Shaping an antibody against a bacterial PIN domain protein

Our target is a bacterial PIN domain-containing protein: MRILLDTHVLLWSLGQPEHLPRDQRDTLCRRENEVYFSAASIWEIAIKTGLKRFGFNCRPDDIAAAARETGFTELPVLARQASQVAQLPPIHGDPFDRLLIAQAMTVRATFVTADAMLWRYGALVQVI

The starting antibody Fv, numbered sequentially along its heavy (H:) and light (L:) chains, is: VH: EVQLQQSGTVLARPGASVKMSCEASGYITENDWMHWVKQRPGQGLEWIGAIGPSTGTASYIQKFKGKAKLTAVTSTTSVYMELSSLTNEDSAVYYCTLHSVLEDNIYWGQGTLVTVSA VL: EIVLTQSPVTLSVTPGDSVSLSCRASRDISYMVHWFQQTSHESPRLLIKYASELASGIPSRFSGSGSGTDFTLSINSVETEDFGMYFCQQVYRLPLTFGGGTKLEIK

The two are predicted to dock like this:
Amino acid sequence: MRILLDTHVLLWSLGQPEHLPRDQRDTLCRRENEVYFSAASIWEIAIKTGLKRFGFNCRPDDIAAAARETGFTELPVLARQASQVAQLPPIHGDPFDRLLIAQAMTVRATFVTADAMLWRYGALVQVI
Amino acid sequence: EVQLQQSGTVLARPGASVKMSCEASGYITENDWMHWVKQRPGQGLEWIGAIGPSTGTASYIQKFKGKAKLTAVTSTTSVYMELSSLTNEDSAVYYCTLHSVLEDNIYWGQGTLVTVSA
Amino acid sequence: EIVLTQSPVTLSVTPGDSVSLSCRASRDISYMVHWFQQTSHESPRLLIKYASELASGIPSRFSGSGSGTDFTLSINSVETEDFGMYFCQQVYRLPLTFGGGTKLEIK
């Protein structure tokens, strides 16, 4: 199956895997699963690191490199994905989450998140 | 417009398993959630879990993890719930519901009565 | 898991009375509460969505209010078909949960 990680799940999978349930860690390691990370997550990290909102300093390039070395595939942001955000229900205002969800819809990936509020975007959302 | 048709009444013995179905018709999307709810006679509603019919993504409340298993056939509007290791406590009506993301509405099936007796 | 506590458990009234049913959440859930009615042997039906929005086809004597942790379903001038069970449900986050219900019965 195709899997798109939200930004926090990406960071946990790379540096703090104990925050992930065991079944999710196992799922991310299965060979038949294609695990993606979005360029939008790297952008979010760059912005929030500059504002020190993640509670640590990390270089976005280092995160992207680590994701690729782990075997995750980068998902670029395309115009058709960004435009799909307009079709999302107005559930919440986080522009990064909304873009990631639109990307997941466009590429038909399961969006893995720790934010249980995102369930309302549809069954493509897997809350851990 | 949306209609949910559930499978018929089940009589089962303790320790057995039962599998029931819920089929949706009308205008539904691949991304809508199908939920399952338990109601014992004279008692309230308990949420069991939900599944996306096209995605197979499932979520359960802790009480029903290991008791209930939700499945779907990947190209269909039908979902299934299997209850295992049945006891008298599992005797109830089980409803399926559809939470439509686009229509902002909730549809209920007619319920499946499960009776567990020796 | 978010706990919803409904009160009273049972409410006995005469047709024509106006009533209020309470649903309290164990944490802030914004306005993310639905109300369902279940009358005699039928499946539940949606009455109020998102704390205050009247569902399609529901009589205007039903209304909902509240946000955060305290929510109220009001019935203005109860009719004989209104007797039955009333449940709140939080739709804020998974897993979803129901309140224990309030039975509205004829006095």
């Amino acid at each position: 199956m195709r899997i798109l990680l939200d930004t926090h799940v990406l960071l946990w999978s790379l540096g703090q895997p104990e925050h992930l349930p065991r079944d999710q860690r196992d799922t991310l390691c299965r060979r038949e699963n294609e695990v993606y990370f979005s360029a939008a997550s790297i952008w979010e990290i760059a912005i929030k690191t500059g504002l020190k909102r993640f509670g640590f300093n990390c270089r976005p390039d280092d995160i992207a490199a680590a994701a690729r070395e782990t075997g995750f595939t980068e998902l670029p942001v395309l115009a058709r994905q960004a435009s799909q955000v307009a079709q999302l229900p107005p559930i919440h205002g986080d522009p990064f989450d909304r873009l990631l969800i639109a990307q997941a819809m466009t590429v038909r990936a399961t969006f893995v998140t720790a934010d249980a509020m995102l369930w309302r975007y549809g069954a493509l959302v897997q809350v851990i | 417009e949306v209609q949910l048709q559930q499978s018929g009444t089940v009589l089962a013995r303790p320790g057995a398993s039962v599998k029931m179905s819920c089929e949706a018709s009308g205008y539904i999307t691949e991304n809508d959630w199908m939920h399952w709810v338990k109601q014992r006679p004279g008692q309230g509603l308990e949420w069991i879990g939900a599944i996306g019919p096209s995605t197979g993504t499932a979520s359960y409340i802790q009480k029903f993890k290991g008791k209930a298993k939700l499945t779907a056939v990947t190209s269909t509007t039908s979902v299934y719930m299997e209850l295992s290791s049945l006891t008298n406590e599992d005797s109830a009506v089980y409803y399926c519901t559809l939470h439509s993301v686009l229509e902002d509405n909730i549809y209920w099936g007619q319920g499946t009565l499960v009776t567990v007796s020796a | 898991e978010i706990v919803l506590t409904q009160s009273p458990v049972t409410l006995s009234v005469t047709p024509g009375d106006s009533v209020s049913l309470s649903c309290r959440a164990s944490r802030d859930i914004s306005y993310m509460v639905h109300w369902f009615q279940q009358t005699s042997h039928e499946s539940p039906r949606l009455l109020i969505k998102y704390a205050s929005e009247l569902a399609s086809g529901i009589p205007s004597r039903f209304s909902g209010s509240g946000s955060g942790t305290d929510f109220t379903l009001s019935i203005n001038s109860v009719e004989t078909e209104d007797f039955g069970m009333y449940f709140c449900q939080q739709v804020y986050r998974l897993p979803l949960t129901f309140g224990g219900g309030t039975k509205l019965e004829i006095k």

Every structure and effect here is a model's prediction, plausible but untested by experiment.

We begin with H:asparagine 31 to aspartate and H:threonine 55 to valine. The modelled interaction gets much weaker. H:Asn31 normally hydrogen-bonds to the backbone of the target's Tyr121, Ala123 and Leu124 (target residues carry no prefix), while H:Thr55 only grazes Ala123. The mutant has no reliable pose, perhaps because a negative charge sits poorly beside backbone carbonyls.

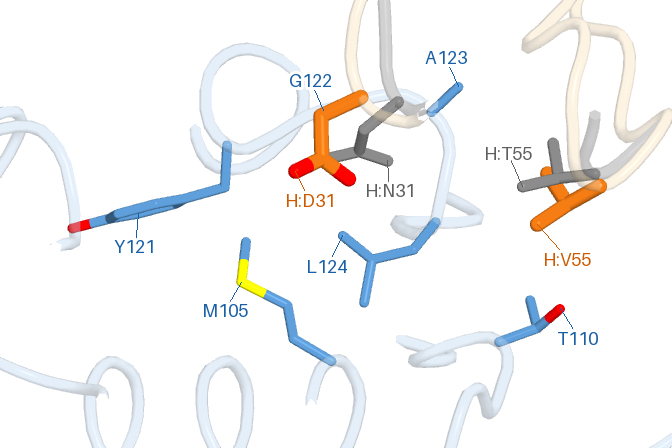
H:Asn31 to Asp and H:Thr55 to Val, overlaid on the earlier pose near Tyr121 to Leu124, with old side chains gray, new ones orange and the target blue. Dashes in these pictures mark polar contacts in a single prediction; only those that persist from model to model count as bonds in the text.

Back on the starting design, we try H:threonine 57 to lysine and H:serine 100 to proline. The modelled interaction gets much stronger. The lysine only brushes Thr110 and Ala123. But where the serine had no steady contact, H:Pro100 bonds to Arg120 through its backbone, as H:Val101 and H:Glu103 now do, although L:Tyr50 stops packing against that arginine. Proline may stiffen the third heavy-chain loop in a helpful shape. We keep both substitutions in the best design so far.

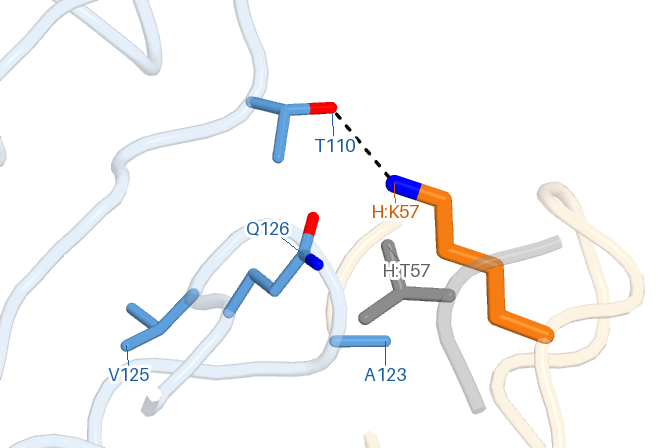
H:Thr57 to Lys, with Thr110, Ala123, Val125 and Gln126.

Next come H:glutamate 30 to tyrosine and H:glycine 52 to tryptophan, and the modelled interaction weakens sharply. Tyrosine cannot replace the glutamate's salt bridge to Arg108, and tryptophan probably crowds the spot where glycine just reaches Ala123. No dependable pose emerges.

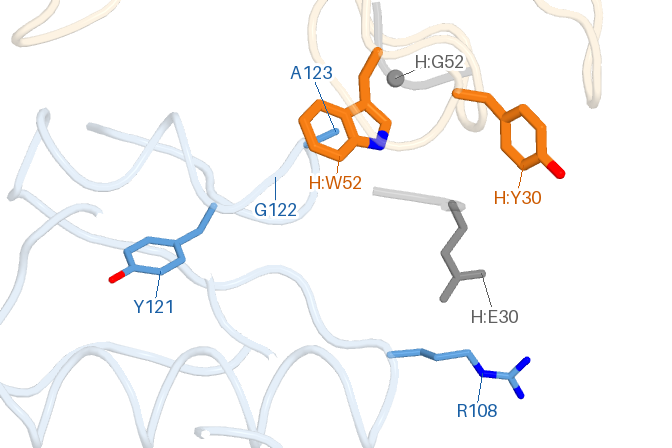
H:Glu30 to Tyr and H:Gly52 to Trp, with Arg108 and Ala123.

With H:asparagine 31 to glycine and L:tyrosine 92 to aspartate, the modelled interaction is far weaker. The old side chains rest against Leu124 and Met117, respectively. Glycine has nothing to pack with, and aspartate is a poor partner for methionine, so either could explain the uncertain pose.

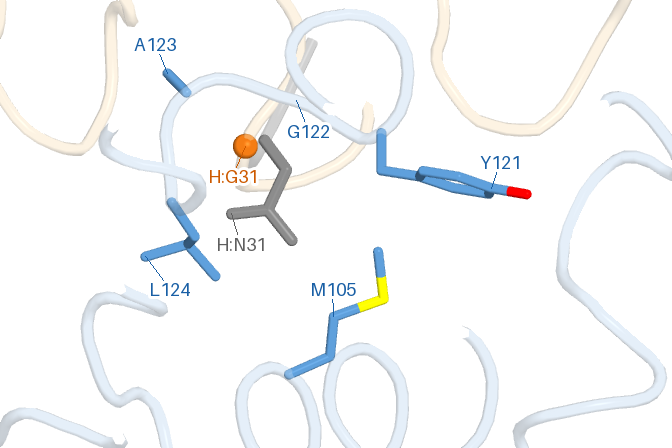
H:Asn31 to Gly, with Met105, Ala123 and Leu124.

Now take H:glutamate 103 to isoleucine and L:leucine 96 to asparagine. Again the modelled interaction gets much weaker, and the pose is unresolved. H:Glu103 holds Arg120 through its backbone, which isoleucine could also do in principle. The likelier cost is putting a polar amide where L:Leu96 lies against Trp119.

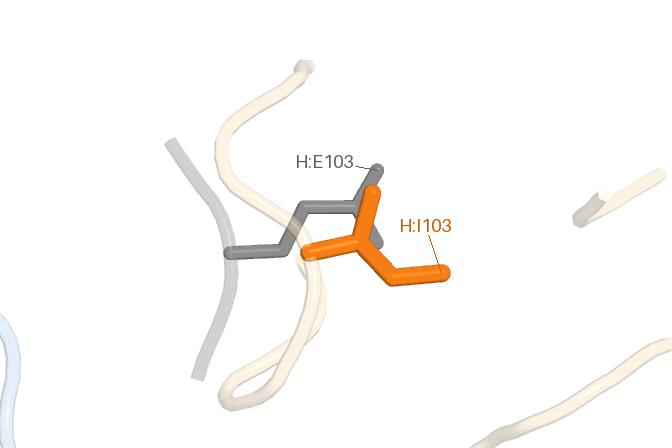
H:Glu103 to Ile, overlaid on the earlier pose, with no target residue close enough to draw.

H:tryptophan 33 to valine, paired with L:tyrosine 50 to glutamine, leaves the modelled interaction far weaker. H:Trp33 covers Trp119, Gly122 and Ala123 and bonds to the Trp119 backbone; L:Tyr50 leans on Ile91 and bonds to Arg120. Two rings that combine packing with hydrogen bonding vanish together, plausibly why the model cannot place this mutant.

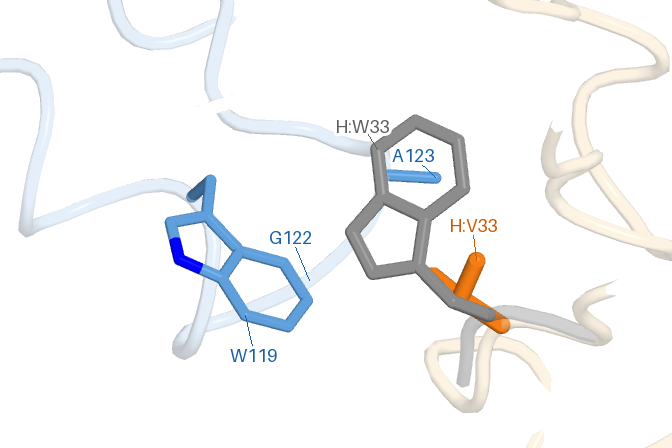
H:Trp33 to Val, overlaid on the earlier pose beside Trp119, Gly122 and Ala123.

Then we try L:tyrosine 92 to alanine and L:arginine 93 to tyrosine. The modelled interaction weakens greatly. These neighbours ordinarily pack against Met117 and Ala116, respectively. Alanine probably leaves the methionine uncovered, but without a trustworthy pose we cannot divide the blame.

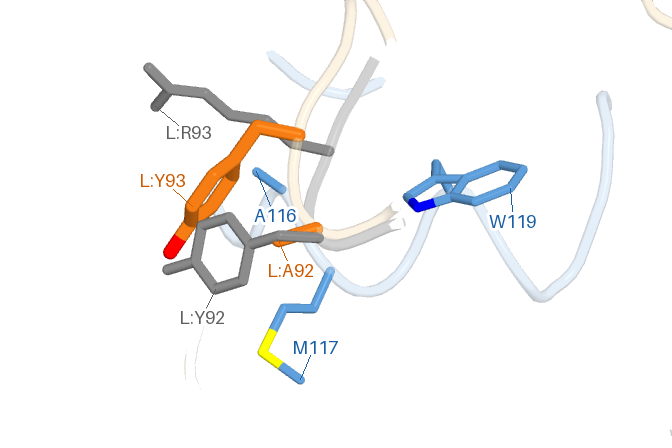
L:Tyr92 to Ala and L:Arg93 to Tyr, overlaid on the earlier pose near Ala116, Met117 and Trp119.

For H:glycine 52 to valine with L:arginine 93 to serine, the modelled interaction is much weaker. Here the antibody docks differently. The valine meets Trp119, while the serine leaves Ala116 and merely skims Pro89 and Arg120 through Gly122. The original arrangement may have no room for a side chain at H:52.

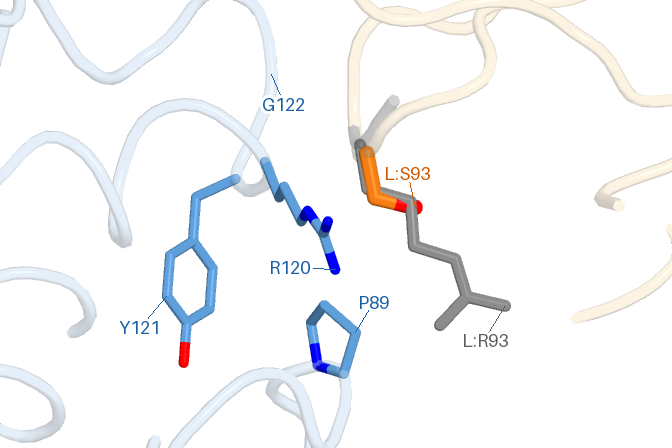
L:Arg93 to Ser, with the old binder overlaid on the new pose near Pro89, Arg120, Tyr121 and Gly122.

The next mutant carries H:aspartate 104 to threonine and L:leucine 96 to asparagine. Its modelled interaction gets far weaker, with no settled pose. Threonine cannot keep the aspartate's salt bridge to Arg120, and the leucine against Trp119 is gone again. Either loss might suffice.

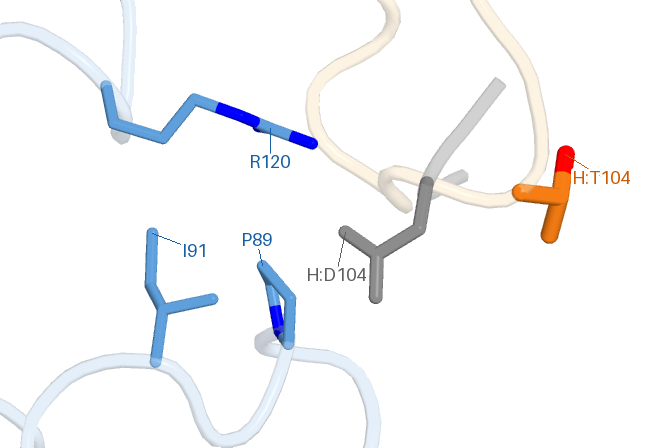
H:Asp104 to Thr, overlaid on the earlier pose near Pro89, Ile91 and Arg120.

What about L:methionine 32 to valine and L:tyrosine 92 to tryptophan? The modelled interaction is much weaker. Both original residues press on Met117. A shorter chain and a larger ring presumably spoil that fit, though the pose is too doubtful to show how.

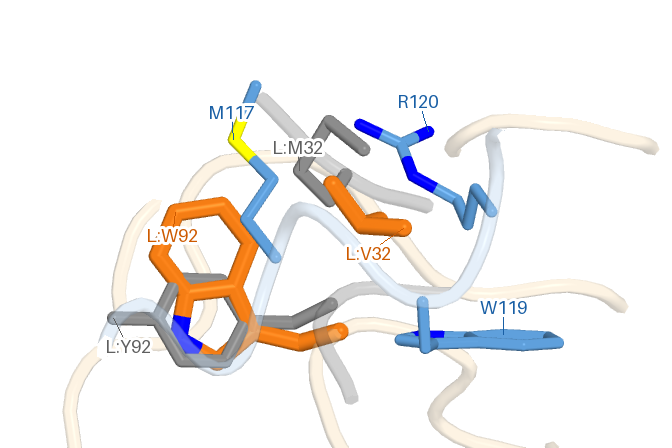
L:Met32 to Val and L:Tyr92 to Trp, with Met117, Trp119 and Arg120.

Combining H:glycine 52 to serine with L:leucine 96 to tryptophan weakens the modelled interaction severely. Both add bulk, one beside Ala123 and the other against Trp119, and no convincing pose remains. Taken with the asparagine mutants, this suggests that both size and hydrophobicity matter at L:96.

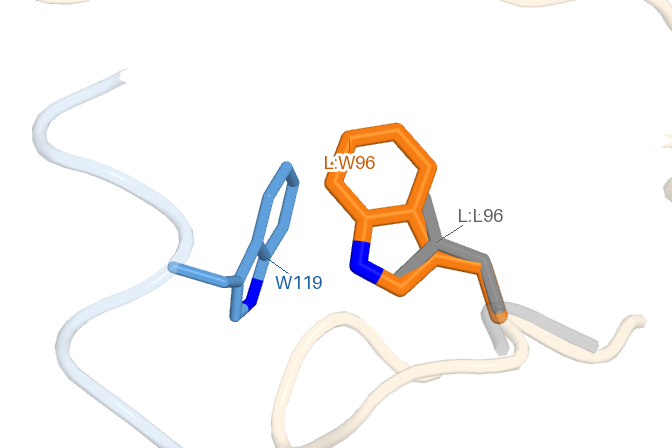
L:Leu96 to Trp, overlaid on the earlier pose beside Trp119.

We turn to H:proline 100 to alanine and H:leucine 102 to glycine. The modelled interaction becomes far weaker. The proline's backbone bonds to Arg120, and the leucine rests on Gln87. Both replacements allow more flexibility, so a looser loop may explain why the model finds no firm pose.

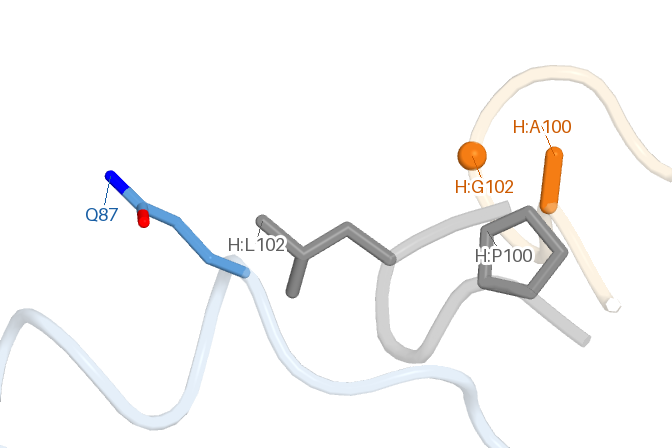
H:Pro100 to Ala and H:Leu102 to Gly, overlaid on the earlier pose near Gln87.

After H:valine 101 to tyrosine and L:tyrosine 92 to tryptophan, the modelled interaction is much weaker. H:Val101 tucks against Tyr121 while its backbone holds Arg120, and L:Tyr92 covers Met117. Larger rings may overfill these sites, but the pose is unreliable.

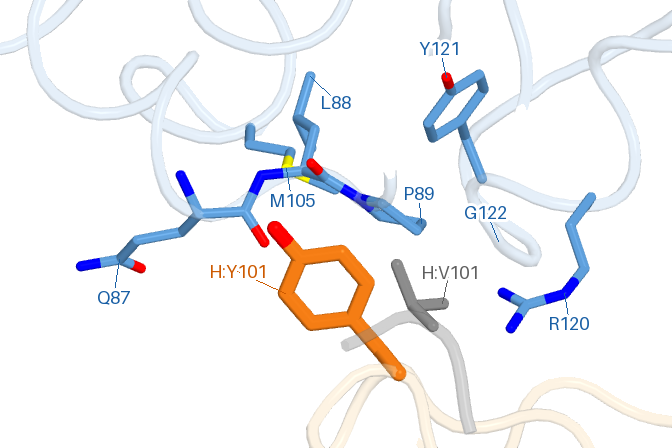
H:Val101 to Tyr, overlaid on the earlier pose near Pro89, Arg120 and Tyr121.

Now consider H:threonine 29 to phenylalanine and H:asparagine 31 to tyrosine. The modelled interaction gets clearly stronger. The threonine had no lasting contact, whereas both new rings reach Met105. H:Tyr31 also retains the Leu124 packing and the backbone bond to Ala123, although L:Val91 stops packing on Trp119. Unlike aspartate or glycine at H:31, a ring offers a broad surface, which probably suits this hydrophobic patch. This mutant becomes the best design so far.

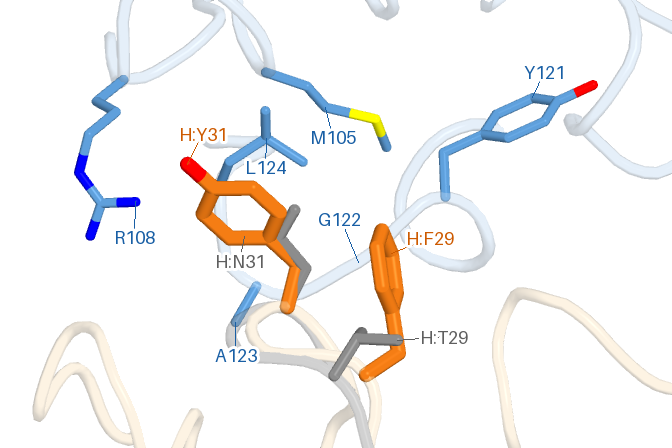
H:Thr29 to Phe and H:Asn31 to Tyr, with Met105, Ala123 and Leu124.

To that we add H:threonine 55 to asparagine and L:serine 30 to arginine, and the modelled interaction grows plainly stronger. The asparagine turns a glancing touch into a hydrogen bond with the Ala123 backbone. The arginine reaches Met117, where serine made no steady contact. Meanwhile H:Trp33 gains a bond to the Gly122 backbone, H:Leu102 packs against Gln87, and L:Val91 returns to Trp119. Either substitution may contribute, and both are carried forward.

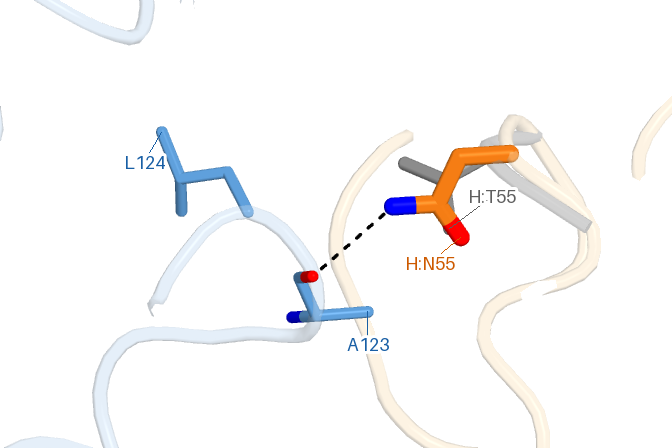
H:Thr55 to Asn, with Ala123 and Leu124.

L:alanine 55 to glutamate, together with L:arginine 93 to glutamate, leaves the modelled interaction about the same. Neither residue at L:55 engages the target, and L:Glu93 lies against Ala116 as the arginine did, suggesting that charge matters little there. L:Val91 loses its Trp119 packing. We retain the best design so far.

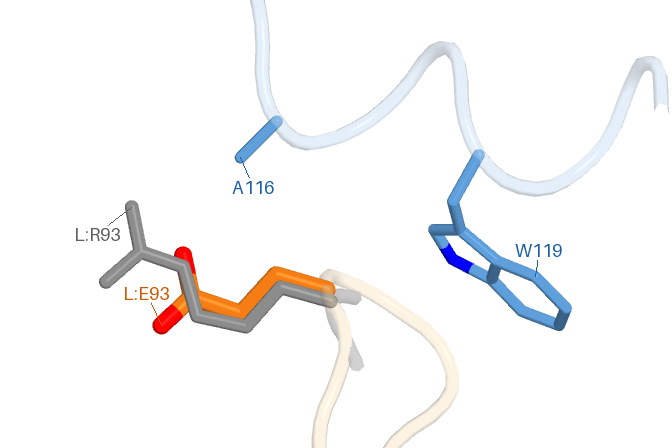
L:Arg93 to Glu, with Ala116 and Trp119.

With L:tyrosine 31 to asparagine and L:arginine 93 to glutamate, the modelled interaction is essentially unchanged. The tyrosine's hydrogen bond to the Ile91 backbone disappears, so it seems dispensable, and the glutamate again packs against Ala116. Neither substitution is kept.

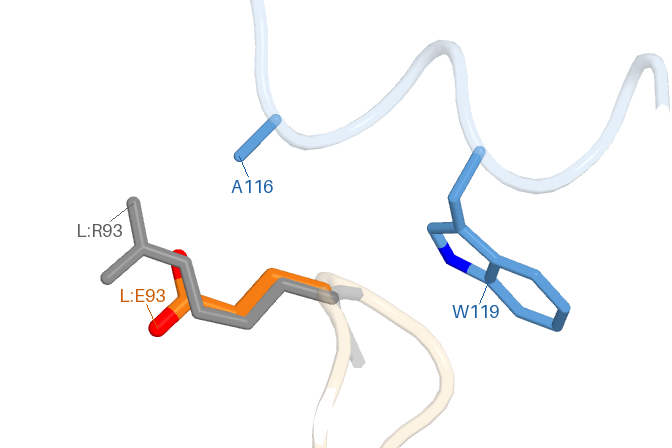
L:Arg93 to Glu in this mutant, beside Ala116 and Trp119.

The best design overall therefore carries H:Phe29, H:Tyr31, H:Asn55, H:Lys57, H:Pro100 and L:Arg30. Its modelled interaction is much stronger than at the start, and its predicted interface is confident. In this complex, H:Lys57 also hydrogen-bonds to Gln126 and the Val125 backbone.

Here is its sequence: VH: EVQLQQSGTVLARPGASVKMSCEASGYIFEYDWMHWVKQRPGQGLEWIGAIGPSNGKASYIQKFKGKAKLTAVTSTTSVYMELSSLTNEDSAVYYCTLHPVLEDNIYWGQGTLVTVSA VL: EIVLTQSPVTLSVTPGDSVSLSCRASRDIRYMVHWFQQTSHESPRLLIKYASELASGIPSRFSGSGSGTDFTLSINSVETEDFGMYFCQQVYRLPLTFGGGTKLEIK

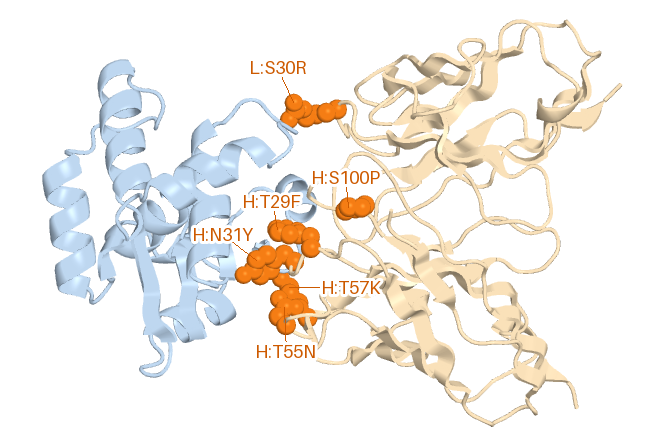
The whole final complex, target pale blue and binder pale orange, with side chains that differ from the start as orange spheres.

So what does this target want? Because the substitutions came in pairs, the lessons for single positions are inferences. The predictions favor enclosing Trp119 with the rings of H:Trp33 and H:His35 and the moderate hydrophobic side chains of L:Val91, L:Leu94 and L:Leu96. They favor holding Arg120 with the backbone of a loop containing H:Pro100 and a compact H:Val101, supported by L:Tyr50 and an acid at H:104, and keeping H:Glu30 opposite Arg108. Met105 suits aromatic rings at H:29 and H:31, while Met117 suits L:Tyr92 and the long chains of L:Arg30 and L:Met32. The exposed backbone from Gly122 to Val125 invites hydrogen-bond donors such as H:Asn55 and H:Lys57.

The predictions argue against any side chain at H:52, aspartate or glycine at H:31, a floppier third heavy-chain loop, and polar or bulkier replacements for L:Leu96. They also discourage replacing L:Tyr92, even with another ring, while leaving some freedom at L:31, L:55 and L:93.